Scientist: This site sets exposed leucine and methionine side chains among lysines and glutamines, beside a strand with backbone groups available for hydrogen bonding. A binder has to cover the greasy patch while accommodating its polar surroundings. The target is a putative Se/S carrier protein-like domain-containing protein from Ruminococcus, possibly just one domain of it.

Its sequence is: MTTTIAMPSLTHAMKGQKVLQAAGYHTQVHKTKQGNAQGCGYSLQVQAGAASVLRLLEQSAVPFLSYTEE

The starting minibinder, 86 residues long, is: SKKYEEIKKGLKDMKDNGIITEDDYEELIEALEEIEEKGDKKSYKKFARLFHKFTGVSFDEDSMEDIFEDLPEAIKDWVEDYKNNN

Here is the predicted structure of the unmutated complex.
């Protein structure tokens, strides 16, 4: 299961990655060519379900824009 | 260019704060200079791999060239956050 989390900036993506990696999640920062994405196309790709990941980001005060779960 | 100088300053700040070693810093500078010279996909991927190895920050290698445009500011913010939490 993979969760992709749209991030407001590279800085926030890196902060989120640090938080998630410290908790043992496998993560990668992606940049897509900007189509219509708010926050200039940065995302965290996380090899986990969304519930635990988003809760941890919220607890650590790391903002995010949206997410999709596969 | 100004972007490359800003990244070099950020890498030095990481070294000065103990986030990376002097040897790590030298390798990243060499990889950055290769990007300045060649600017090809392989040079960006090498930087991404070394950066991950030395810092734990994992960038998608295919995104690295696009990420590079925002890297100066992001490194600066990351070092400041590191200093405040360590």

How do the two meet?

Colleague: Every structure and change in binding here is a prediction rather than a measurement. A binder loop, G56 to D60, pairs its backbone with target V29, hydrogen bonds to target Q17 and Q21, and lays V57 and F59 against target M14. The binder's helix 4 runs past target H30, K31, Y42, L10, T11 and M14. Each round is compared with the reference, the best design so far.

Scientist: Does Y82->A, in helix 4, improve binding to the target?

Colleague: No, predicted binding is neither better nor worse. Neither tyrosine nor alanine keeps up a contact with the target, so the ring appears dispensable. The starting design remains the reference.

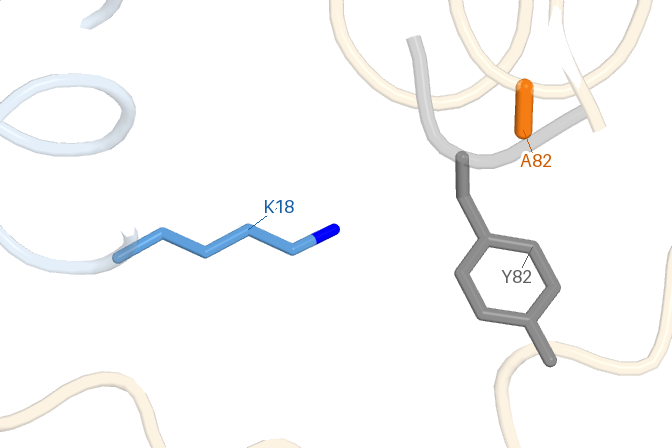
Y82->A with target K18, showing the old side chain in gray, the new one in orange and the target residue in blue. Throughout, dashed lines are the polar contacts of just the one model drawn; the description keeps to bonds found in a majority of the models.

Scientist: Where does D70->Y with E73->N, both in helix 4, land relative to the reference?

Colleague: Far below it in the predictions, so both are dropped. Binder D70 lies against target L10 and Y42 and hydrogen bonds to Y42, while binder E73 only grazes target T11. The variant cannot be placed on the target with confidence. A bulky ring may disrupt the aspartate's fit, but the two mutations cannot be judged separately.

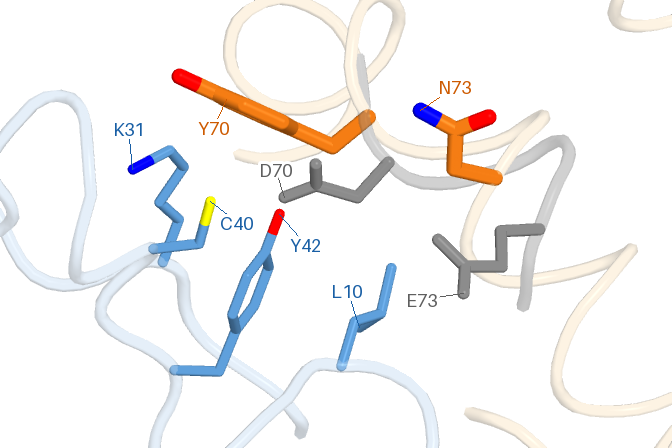
D70->Y and E73->N with target L10, K31, C40 and Y42.

Scientist: Could L71->F with D77->I, in the same helix, cost the binder some of its grip?

Colleague: No, the modelled grip stays as before, and the reference stands. Binder position 71 just brushes target L10 with either side chain. Binder I77 still rests on target T11 but lacks the aspartate's hydrogen bond, which suggests that this bond is either expendable or compensated for.

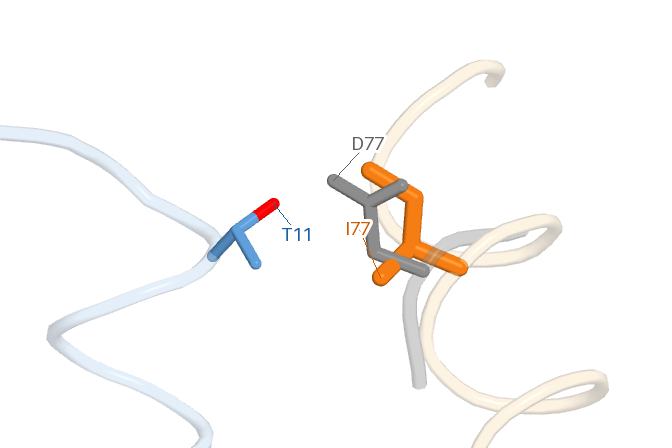
D77->I with target T11.

Scientist: Do H52->K in helix 3 and V57->Y in the loop make the binder less effective?

Colleague: No, it is predicted to bind more effectively, and both mutations enter the reference. Binder V57 touches target M14, whereas Y57 reaches target K18 as well. An aromatic ring can lie against both methionine and the hydrocarbon stem of lysine. Binder W78 meanwhile loses its contact with M14. Position 52 has no lasting target contact either way, so the tyrosine is the likelier cause, though it is not isolated.

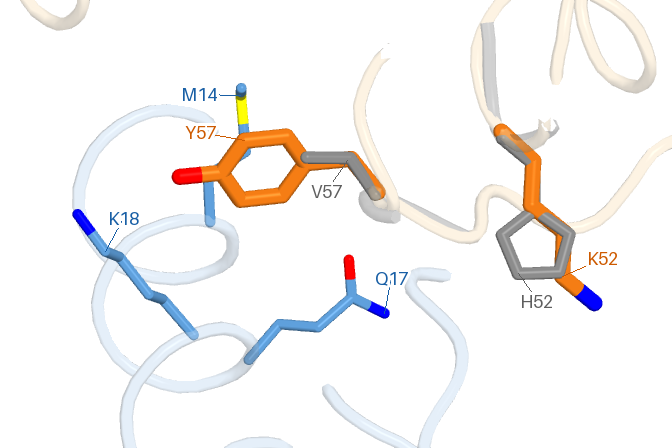
V57->Y and H52->K with target M14, Q17 and K18.

Scientist: Is E26->K, in helix 2, an improvement?

Colleague: No, computed binding is about the same, and E26 stays. Neither residue engages the target. Binder I67 picks up a contact with target Y42, to no evident benefit.

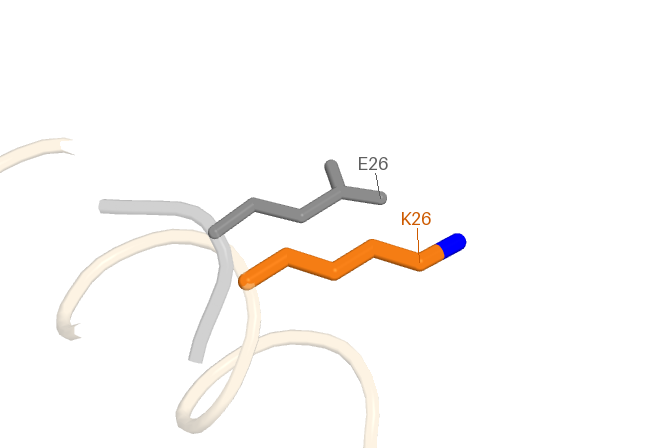
E26->K, with no target residue near enough to draw.

Scientist: Where does the design land with G56->S in the loop and A74->Q in helix 4?

Colleague: Far below the reference, by prediction, and neither is kept. The backbone of binder G56 hydrogen bonds to target Q21, and binder A74 sits against target L10. No reliable bound arrangement emerges for the variant. Serine might restrict a loop that needs glycine's flexibility, or glutamine might be too large for alanine's place.

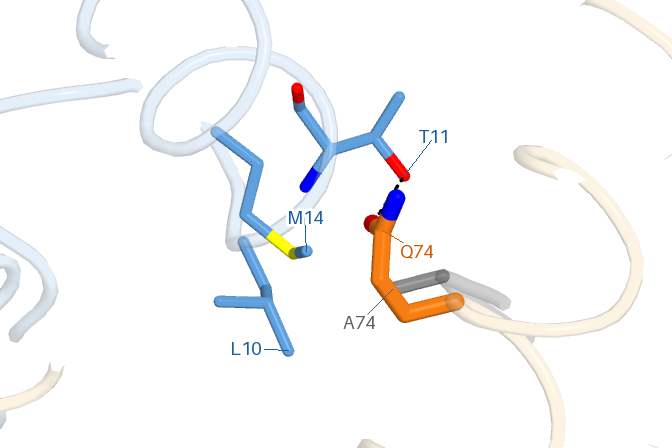
A74->Q with target L10, T11 and M14.

Scientist: Could G56->S paired with A74->N loosen the grip?

Colleague: Yes, the predicted grip loosens greatly, so the reference holds. Binder S56 keeps the backbone bond to target Q21, while N74 still meets target L10 and adds a hydrogen bond to target T11. These contacts do not explain the loss. Both this round and the previous one carry the serine and enlarge position 74, so either could be responsible.

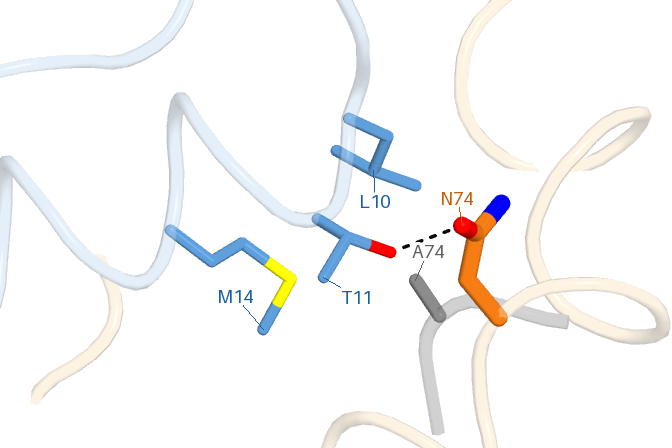
A74->N with target L10, T11 and M14.

Scientist: Do D60->H in the loop and D70->N in helix 4 render the binder less effective?

Colleague: Yes, it is expected to bind less well, and both aspartates stay. Binder H60 keeps the contacts with target Q28 and H30 and the backbone bond to V29. Binder N70 keeps those with target L10 and Y42, hydrogen bond included. With the contacts unchanged, charge is a possible explanation, since each mutation removes an acid facing a lysine-rich site.

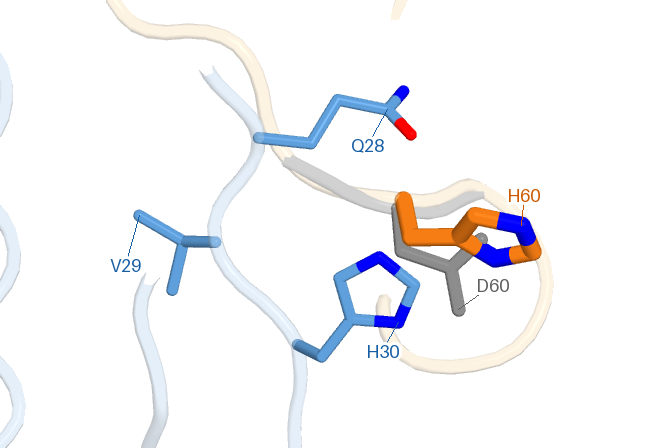
D60->H with target Q28, V29 and H30.

Scientist: Does Y57->R, alone in the loop, improve binding?

Colleague: No, it is a predicted regression, and Y57 is retained. The arginine still lies along target K18, but brings like charges together and gives up target M14. Binder W78 regains M14 without rescuing the design. I infer that a neutral ring suits this spot better than a cation.

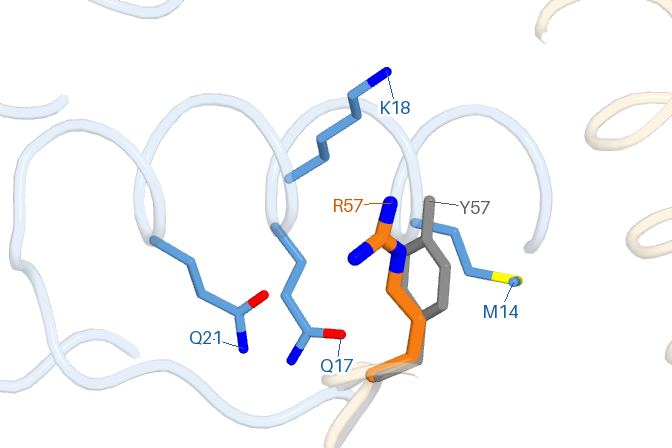
Y57->R with target M14, Q17, K18 and Q21.

Scientist: Where do S58->D in the loop and Y82->H in helix 4 put the design?

Colleague: Above the reference in predicted binding, so both are carried forward. Binder D58 preserves serine's backbone bonds to target Q17 and V29, and now also touches and hydrogen bonds to target Q28. A carboxylate is a good acceptor for a glutamine amide. Position 82 still has no stable target contact, which points to D58 without proving it.

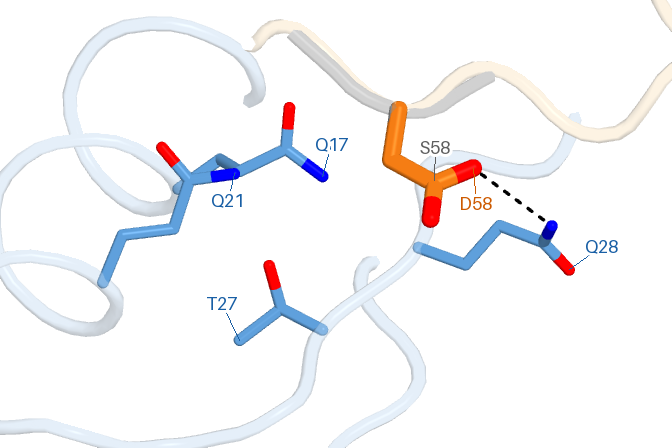
S58->D with target Q17, Q21, T27 and Q28.

Scientist: Could E5->R, in helix 1, cost any grip?

Colleague: No, the computed grip is much as before, and E5 remains. Neither side chain holds on to the target, so the charge reversal is probably too remote to matter.

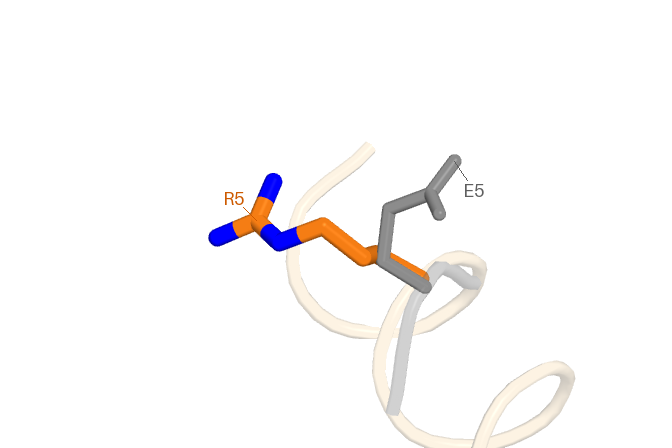
E5->R, with no target residue close enough to show.

Scientist: Does Y57->F together with A74->K make the binder less effective?

Colleague: Yes, far less effective at binding in the predictions, and both are discarded. In the current reference, binder Y57 rests only on target M14, while F57 reaches K18 too. Binder K74 keeps target L10 and adds contact and a hydrogen bond with T11. However, binder F59 and D70 lose L10, and binder D77 loses its bond to T11. The long lysine may be prying its neighbors off the target, although loss of the tyrosine hydroxyl could contribute.

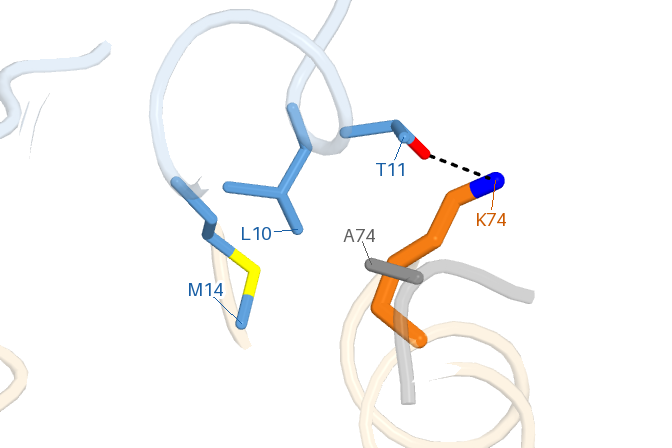
A74->K with target L10, T11 and M14.

Scientist: Is Y57->W with A74->L an improvement?

Colleague: No, it is a large predicted regression, and the reference is unchanged. Binder W57 covers target M14 and K18, and L74 extends from target L10 to M14. Yet binder F59 and I67 come away from L10, and the bond from binder D77 to target T11 disappears again. Polar, charged and hydrophobic replacements for A74 all accompany large losses, suggesting a size limit, although each comes with a second mutation.

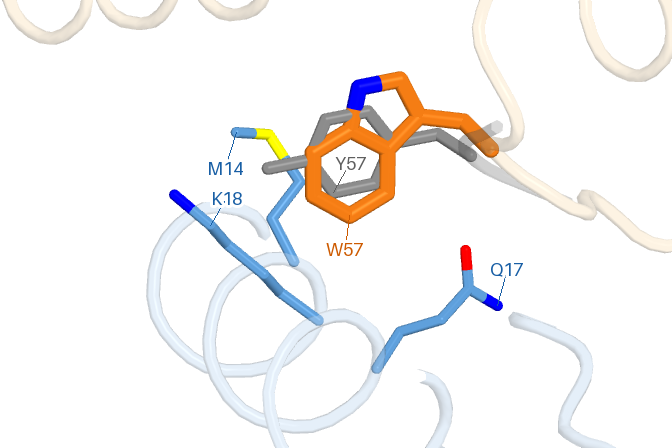
Y57->W with target M14, Q17 and K18.

Scientist: Where does L71->I with E73->D, in helix 4, land?

Colleague: Below the reference, as modelled, so neither is adopted. Binder I71 meets target L10 more fully than leucine does, while D73 loses glutamate's faint touch on target T11. That hardly accounts for the decline. Both new residues favor helices less than those they replace, so helix 4 may be less stable.

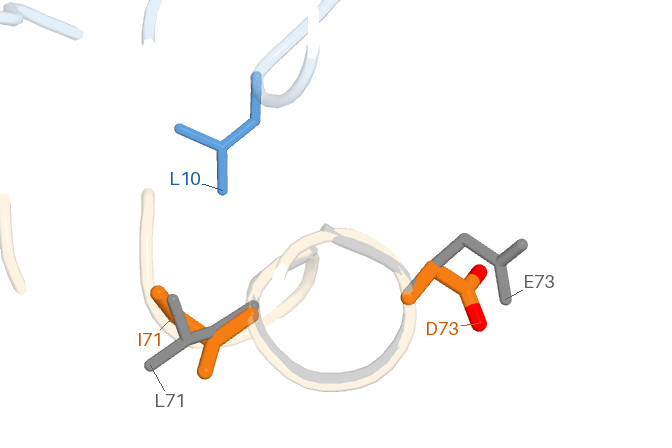
L71->I and E73->D with target L10.

Scientist: Could W78->V, also in helix 4, cost the binder some grip?

Colleague: No, the predicted grip tightens, and V78 joins the reference. By this stage binder W78 has no persistent target contact, and valine only skims target M14. The gain belongs to this single mutation, but so faint a contact explains little. Removing a bulky ring may let the helix and loop settle better around M14.

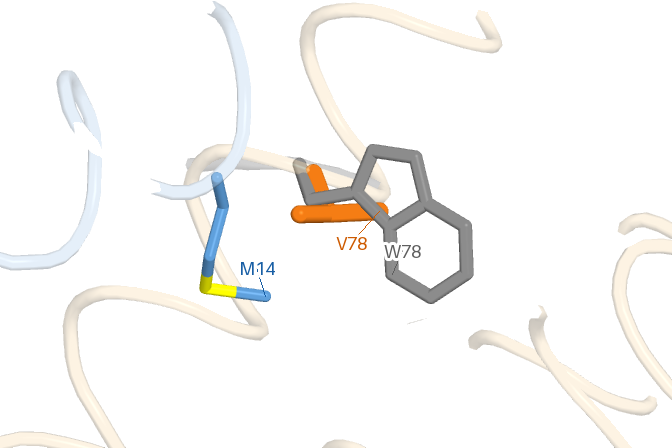
W78->V with target M14.

Scientist: Do D66->W and D81->Y, toward opposite ends of helix 4, render the binder less effective?

Colleague: No, it is computed to bind about equally well, and the reference stays. Binder W66 keeps the aspartate's contacts with target K31 and K33 and adds T32. Binder I67 gains contact with target K31, and V78 settles against target M14. Meanwhile, binder D81's salt bridge to target K15 gives way to a glancing touch from tyrosine. The extra packing may offset the lost charge pair.

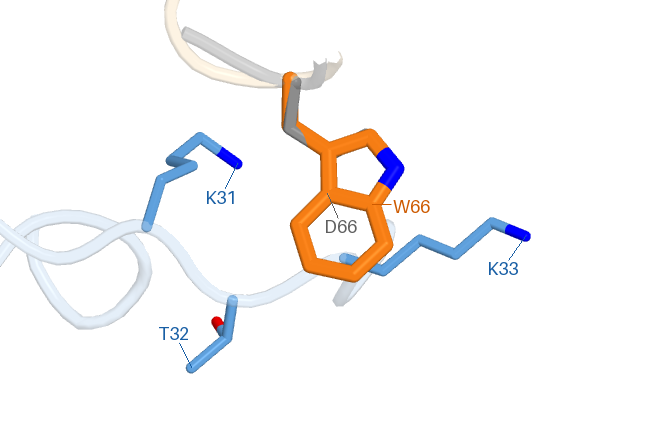
D66->W with target K31, T32 and K33.

Scientist: Does D66->E on its own improve binding?

Colleague: No, predicted binding is neither better nor worse, so D66 stays. Either acid lies against target K31 and K33, and those flexible lysines presumably accommodate the extra methylene.

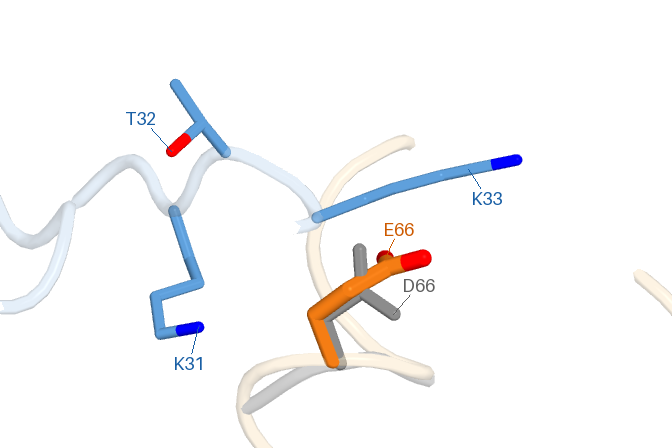
D66->E with target K31, T32 and K33.

Scientist: Which design is best overall?

Colleague: The one carrying H52->K, V57->Y, S58->D, W78->V and Y82->H. It is predicted to bind far better than the start, and its interface is modelled with confidence.

Its sequence is: SKKYEEIKKGLKDMKDNGIITEDDYEELIEALEEIEEKGDKKSYKKFARLFKKFTGYDFDEDSMEDIFEDLPEAIKDVVEDHKNNN

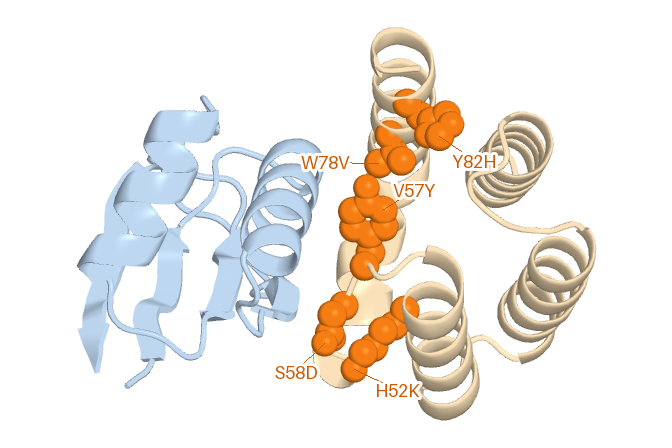
The whole final complex, with the target in pale blue, the binder in pale orange and the side chains that differ from the start as orange spheres.

Scientist: So what does this target want from a binder?

Colleague: The predictions favor a binder backbone that pairs with target V29 through positions 58 and 60, and hydrogen bonds to target K18, Q21 and Q17 through positions 55, 56 and 58. On that frame, they favor tyrosine at 57 across target M14 and K18, and probably aspartate at 58 for target Q28. Binder F59, never varied, covers target L10, M14 and V29.

Along helix 4, the favored design gathers I67, a small A74 and D70 around target L10, with D70 also bonding to target Y42. Binder S63 bonds to the backbone of target K31, D77 to target T11, and D81 pairs with target K15. Valine is preferred to tryptophan at 78, while positions 66, 77 and 81 appear more tolerant.

The predictions argue against arginine at 57, beside target K18. Less certainly, because the mutations come in pairs, they argue against enlarging A74, replacing G56, removing the acids at 60 and 70, or putting poorer helix formers at 71 and 73. A new contact is best judged alongside what its neighbors lose, especially around target L10.